# Substitutions in a minibinder against a TusA family sulfurtransferase

The target was a sulfurtransferase TusA family protein from Halobacteria.

Target sequence: MTDVFNPDVTIDSRGATCPGPMMDLIGKVKTLDPGTVVELQTSERNSTTDVPEWLEKAGHDLLEIEERDGHWNIYLEVN

Starting binder sequence: NEKEEILKEVKEFLEKMREFMEKNPKYVSKDWFRFYEWMEEDVEKVEDDDENEDIFEDLIALFDLIKKLFKRLIKKIEDLLSDDDD

Predicted structure:
Amino acid sequence: MTDVFNPDVTIDSRGATCPGPMMDLIGKVKTLDPGTVVELQTSERNSTTDVPEWLEKAGHDLLEIEERDGHWNIYLEVN
Amino acid sequence: NEKEEILKEVKEFLEKMREFMEKNPKYVSKDWFRFYEWMEEDVEKVEDDDENEDIFEDLIALFDLIKKLFKRLIKKIEDLLSDDDD
Repeated sequence: MTDVFNPDVTIDSRGATCPGPMMDLIGKVKTLDPGTVVELQTSERNSTTDVPEWLEKAGHDLLEIEERDGHWNIYLEVN
Repeated sequence: NEKEEILKEVKEFLEKMREFMEKNPKYVSKDWFRFYEWMEEDVEKVEDDDENEDIFEDLIALFDLIKKLFKRLIKKIEDLLSDDDD
């Protein structure tokens, strides 16, 4: 098992459907400093495409998408 | 003025969005109504501070996102209604 990311902030959006996870992510990222590593926890499959797309437009870095039993963990770095 | 045209487009979209959500409440989660309200608040912020480019850029980005996600929701609902599977 490789090292997992050590996020500075965890956003728990499990159980929420679209647009909940995206709203939670965008709202939180606005408050964070460059260099912050964020873990978004989502049960919404569409987040696995919506988040990377938004990160690219917003100029943030996607680090990893990790599938867990019952949800996804999406790791990103704020720029 | 370009800002006025964009604000008009946002307001027209929100009007249609609200109408759709009210007609289809069974398929629209509470997070969609919260997103609608968030957009209304951002419109007010832009109208109140016409010189703040940061809040206007935030509105544009959020508008692009809500359009994409809501169009996807509409498509999903239309597919569900066409498919009478229980």

All structures and binding outcomes described here were predicted by computation, and none was measured.

## W32G + L69N

The first variant, W32G + L69N, was expected to be a much weaker binder than the starting design. Binder Trp32 had rested against target Cys18 and Pro19 and hydrogen-bonded to the Cys18 backbone, while binder Leu69 had touched the same two residues and Met22. The variant could not be placed reliably on the target. Glycine has no side chain and asparagine is polar, so the pair probably stripped the nonpolar cover from this target loop. The starting design remained the incumbent.

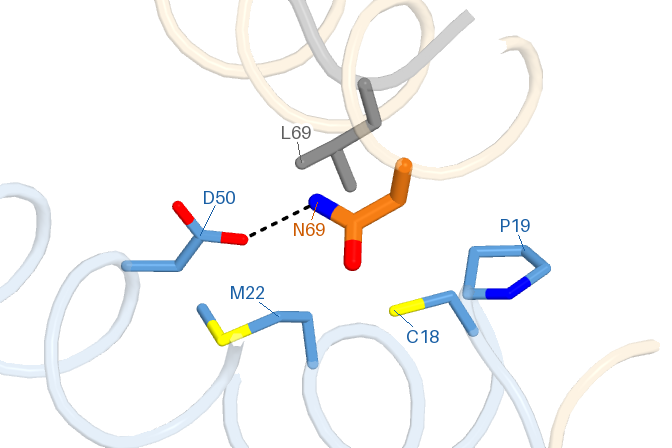
L69N beside target Cys18, Pro19, Met22 and Asp50, with the old side chain in gray, the new one in orange and target residues in blue. These views use one predicted model apiece and draw its polar contacts as dashes; only those that persist from model to model count as bonds in the text.

## E5R + E53A

With E5R + E53A, computed binding stayed about the same. Binder positions 5 and 53, in the first and third helices, made no consistent contact with the target before or after. Changing charge away from the interface apparently mattered little here, and neither substitution was kept.

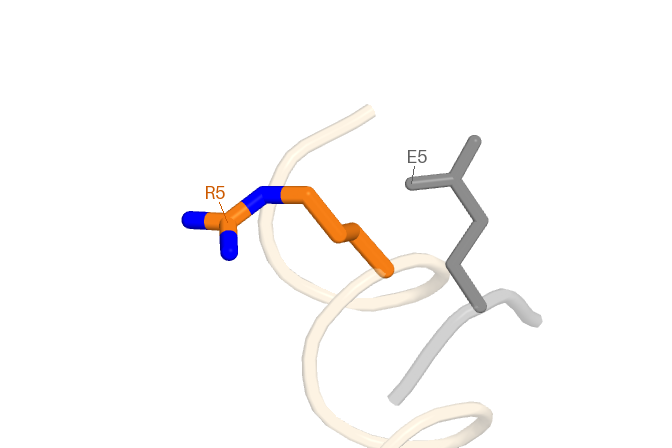
E5R, with no target residue near enough to be drawn.

## R34H + F35L + L69R

R34H + F35L + L69R was expected to reduce affinity. In the binder's second helix, Arg34 had lain against target Met23 and formed a salt bridge with Asp24, whereas histidine only grazed Met23. Leu35 preserved the phenylalanine's contacts with target Pro19 and Met23.

Binder Arg69 kept touching target Cys18 but left Pro19 and Met22 for Asn46, a hydrogen bond to Thr49 and a salt bridge with Asp50. Meanwhile binder Arg72 lost Asn46 and Asp50, and binder Leu65 shifted from Met22 to Asp50. New salt bridges to target Lys30 and Lys57 evidently did not compensate. One reading is that Arg69 merely displaced Arg72 while leaving Met22 uncovered. The variant was discarded.

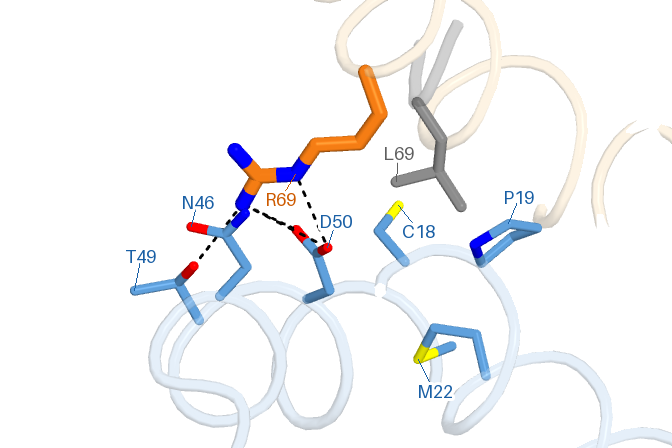
L69R among target Cys18, Pro19, Met22, Asn46, Thr49 and Asp50.

## F35E + R72K

The predicted effect of F35E + R72K was strongly negative. Binder Phe35 had covered target Pro19 and Met23, and binder Arg72 had touched Asn46 while pairing with Asp50. No dependable binding arrangement emerged for the variant. A carboxylate is poorly suited to a nonpolar patch, and lysine retains arginine's charge without its broad hydrogen-bonding group. Either could have contributed, and the incumbent stood.

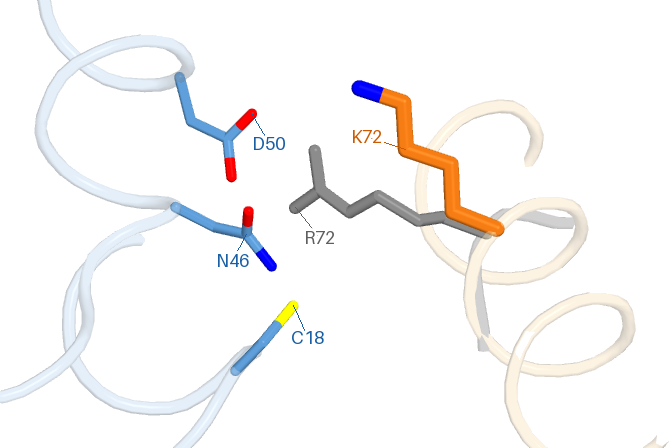
R72K, with the variant overlaid on the earlier design's pose, near target Cys18, Asn46 and Asp50.

## R34I + L62T

R34I + L62T was expected to enhance affinity. Binder Ile34 stayed against target Met23 but gave up the salt bridge to Asp24. In the third helix, binder Leu62 had lacked a regular partner, whereas threonine hydrogen-bonded to target Trp54.

Elsewhere, binder Asp31 moved from target Gly20 to Met23, binder Asp42 paired with Lys30, and binder Ala61 met Lys57, although binder Trp32 lost its hydrogen bond to the Cys18 backbone. A nonpolar neighbor for methionine and a hydroxyl partner for tryptophan both make chemical sense, but their contributions could not be separated. This variant became the incumbent.

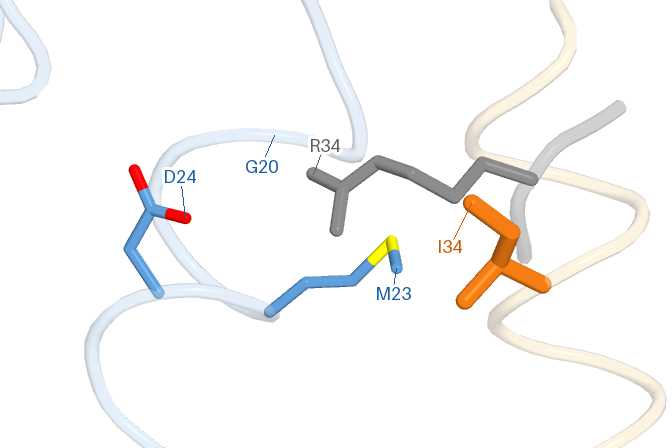
R34I beside target Gly20, Met23 and Asp24.

## T62I + L65V + R72H

Computed binding went down sharply with T62I + L65V + R72H. Binder Ile62 touched target Ile26 but, lacking a hydroxyl, lost the hydrogen bond to Trp54. Binder Val65 still reached target Met22 and Trp54, as leucine had. Binder His72 made only marginal contact with target Asn46 and no salt bridge with Asp50. The missing polar interactions offered a plausible explanation, and the variant was dropped.

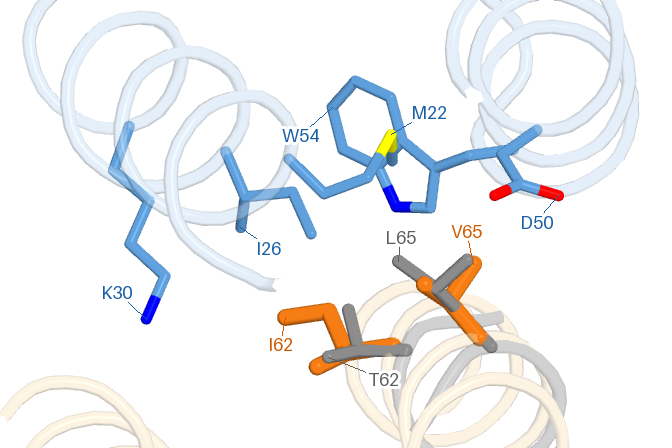
L65V and T62I with target Met22, Ile26, Lys30, Asp50 and Trp54.

## A61R + R72I

A61R + R72I was expected to be a far weaker binder. The binder's small Ala61 had sat against target Lys57 and Ala58, where arginine might cause crowding and charge repulsion. Isoleucine at binder position 72 could not supply a salt bridge to target Asp50. These remained inferences, since the modelled complex was too uncertain to read contacts from. The incumbent was unchanged.

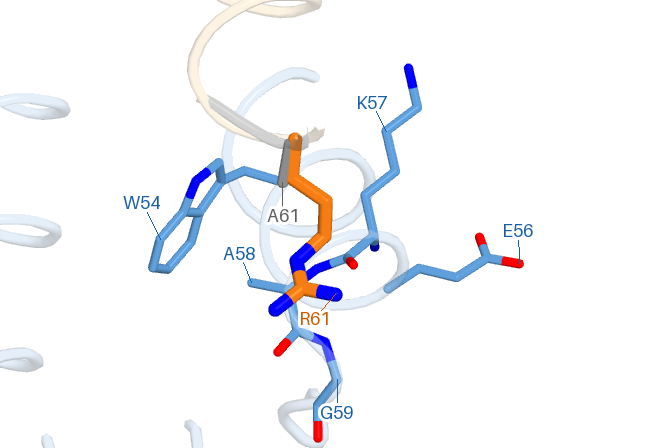
A61R, with the variant overlaid on the earlier design's pose, near target Trp54, Glu56, Lys57, Ala58 and Gly59.

## F20Y + E57R

For F20Y + E57R, the predicted effect was positive. Binder position 20, in the first helix, stayed clear of the target with either ring. Binder Glu57 had also had no lasting contact, but arginine lay against target Ala58 and hydrogen-bonded to its backbone. Binder Leu65 also gained contact with target Asp50.

Ala58 ends a target helix, where exposed backbone carbonyls suit a positively charged donor. Arg57 was therefore the likelier contributor, although it was not tested alone. Both substitutions were carried forward in the new incumbent.

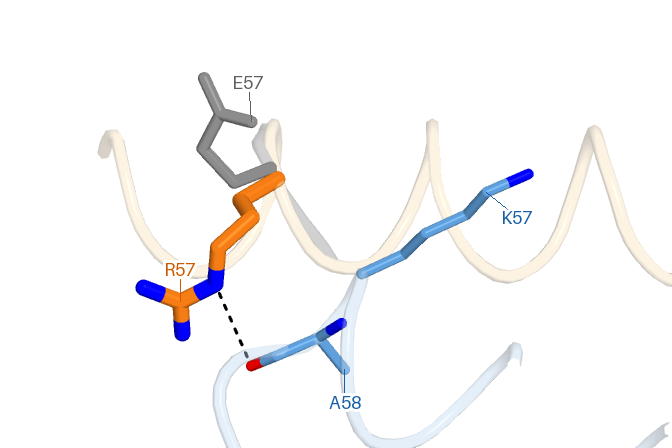
E57R beside target Lys57 and Ala58.

## D31R + K68F

D31R + K68F lowered computed binding. Binder Arg31 retained the aspartate's contacts with target Pro19 and Met23 and added a salt bridge to Asp24. Binder Lys68 had bridged target Asp50 and Glu53, whereas phenylalanine only brushed Asp50. Binder Arg57 also stopped resting on target Ala58, and binder Leu65 on Asp50. Leaving the acidic pair without its lysine probably cost more than the new bridge offered, and neither change was kept.

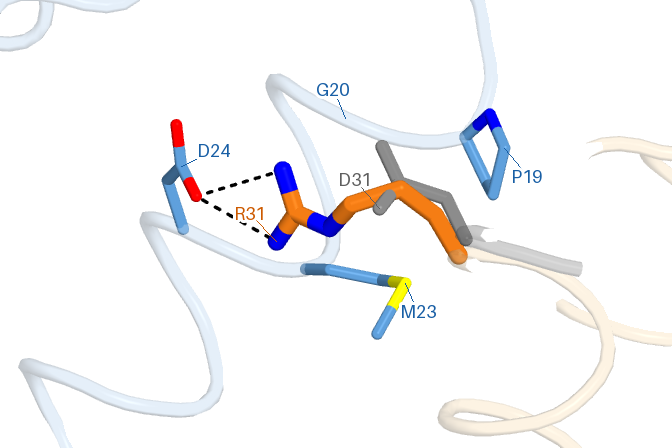
D31R near target Pro19, Gly20, Met23 and Asp24.

## L65H + L69D

L65H + L69D was expected to reduce affinity. Binder His65 kept the leucine's contacts with target Met22 and Asp50 but lost Trp54. Binder Asp69 held on to target Cys18, lost Met22 and put a negative charge close to Asp50. Reduced nonpolar packing and repulsion between like charges could both explain the decline, so the leucines stayed.

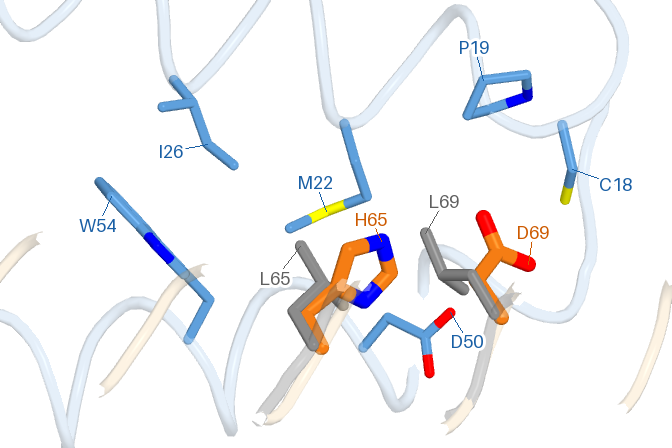
L65H and L69D among target Cys18, Pro19, Met22, Ile26, Asp50 and Trp54.

## I34H + R72S

The predicted effect of I34H + R72S was large and negative. As before, histidine at binder position 34 scarcely reached target Met23, which isoleucine had packed against. The short binder Ser72 lost both target Asn46 and Asp50. All four variants replacing Arg72 fared much worse, which suggested an important role, though each carried other substitutions. The incumbent held.

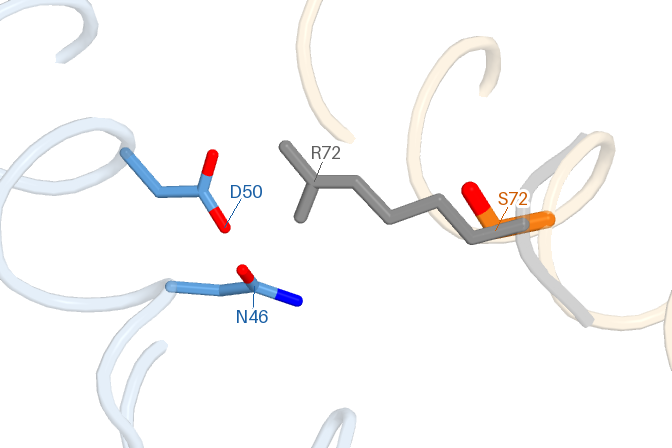
R72S near target Asn46 and Asp50.

## F35Y + T62H + L65V

F35Y + T62H + L65V was expected to be a much weaker binder. Binder Tyr35 kept the contacts with target Pro19 and Met23, and binder Leu69 regained Pro19. However, binder His62 exchanged the hydrogen bond to target Trp54 for contact with Ile26, and binder Val65 lost Asp50 while retaining Met22 and Trp54. This echoed the earlier loss of Thr62, but L65V was present both times and might have shared responsibility. The variant was set aside.

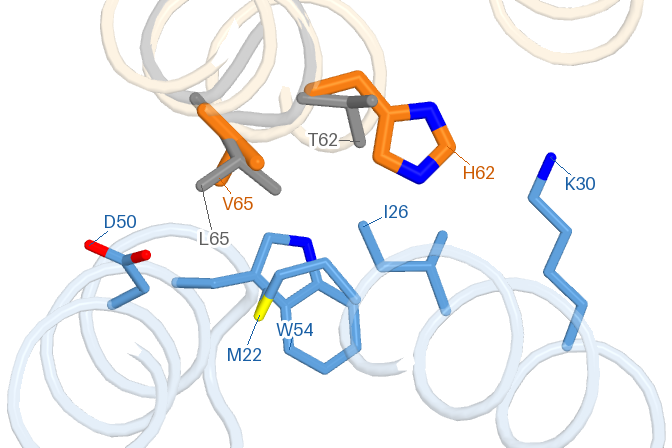
L65V and T62H with target Met22, Ile26, Lys30, Asp50 and Trp54.

## D42F + K68I

Computed binding went down with D42F + K68I. Binder Asp42 had paired with target Lys30, and binder Lys68 with Asp50 and Glu53. Neither nonpolar replacement found a stable contact, so the salt bridges were lost with nothing evident in return. The charged residues were retained.

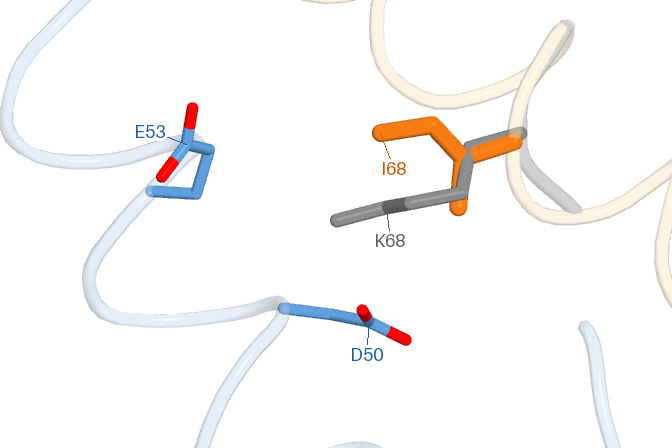
K68I near target Asp50 and Glu53.

## W38Y + I60V

W38Y + I60V was expected to weaken binding. Binder Trp38 had spanned target Met23 and Gly27, but tyrosine reached only Met23, and binder Phe35 lost its own contact with that methionine. Binder position 60 was out of contact in both designs. Glycine leaves an open patch on a helix, which the larger tryptophan ring probably covered better. The incumbent stayed.

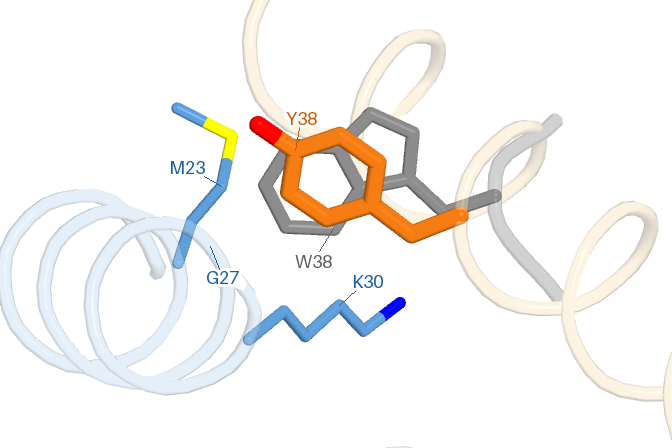
W38Y beside target Met23, Gly27 and Lys30.

## D31F + W32S

D31F + W32S brought a steep fall in computed binding. Binder Phe31 added target Gly20 to the existing contacts with Pro19 and Met23. Binder Ser32, however, lost the tryptophan's hold on target Cys18 and Pro19, and binder Leu69 also left Cys18. As with W32G, removing the large ring probably exposed this loop, and a ring next door did not appear to replace it. The variant was discarded.

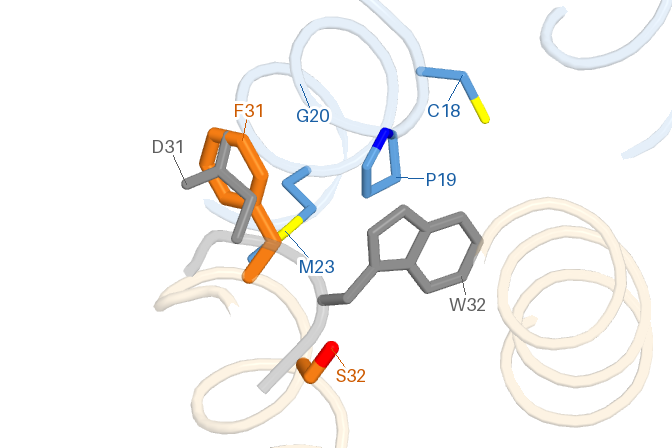
D31F and W32S with target Cys18, Pro19, Gly20 and Met23.

## N1S + D58T + D64V

N1S + D58T + D64V was expected to be a stronger binder. Binder position 1 remained out of contact, and position 58 exchanged a glancing contact with target Ala58 for one with Trp54. Binder Val64 packed against target Lys57, replacing the aspartate's salt bridge. Binder Arg57 moved its hydrogen bonding from the backbone of target Ala58 to that of Glu56 and Lys57.

Valine can suit lysine's long hydrocarbon stem, and removing two nearby negative charges may have freed Arg57 to engage the helix end. No substitution could be credited alone. This variant became the incumbent.

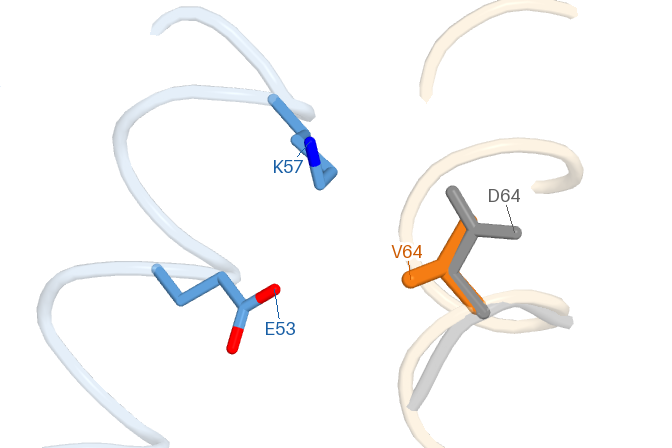
D64V near target Glu53 and Lys57.

## The final design and the target's preferences

The best design overall carried N1S + F20Y + R34I + E57R + D58T + L62T + D64V. Its interface was confidently modelled, and it was expected to bind much more strongly than the starting design.

Final binder sequence: SEKEEILKEVKEFLEKMREYMEKNPKYVSKDWFIFYEWMEEDVEKVEDDDENEDIFRTLIATFVLIKKLFKRLIKKIEDLLSDDDD

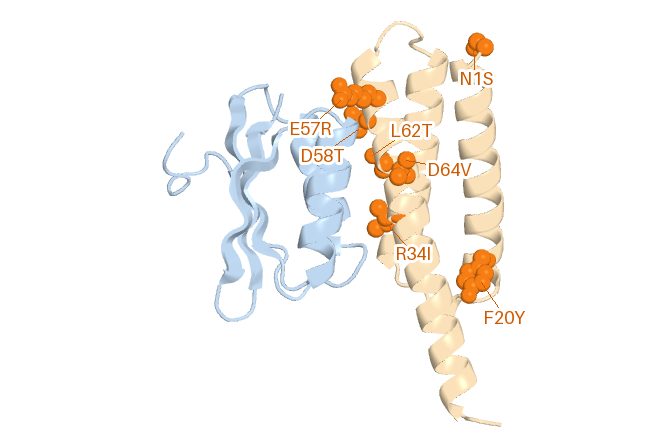
The final complex, with the target in pale blue, the binder in pale orange and side chains differing from the start as orange spheres.

The predictions favored a nonpolar core formed by the binder's second and third helices, though every variant changed several positions at once. Target Cys18, Pro19, Met22, Met23 and Gly27 were best covered by large aromatics at binder positions 32, 35 and 38, isoleucine at 34, and leucines at 65 and 69. Target Trp54 was suited by a small hydrogen-bonding partner, binder Thr62.

Around that core, the predictions favored binder Lys68 and Arg72 facing the acidic patch of target Asp50 and Glu53, and binder Asp42 facing Lys30. At the helix end formed by target Glu56, Lys57 and Ala58, they favored binder Arg57 for backbone hydrogen bonds, with compact Ala61 and Val64 alongside. They argued against shrinking Trp32 or Trp38, putting polar or charged groups into the core, placing an acid near target Asp50, or replacing Lys68 or Arg72, even with lysine in the latter case.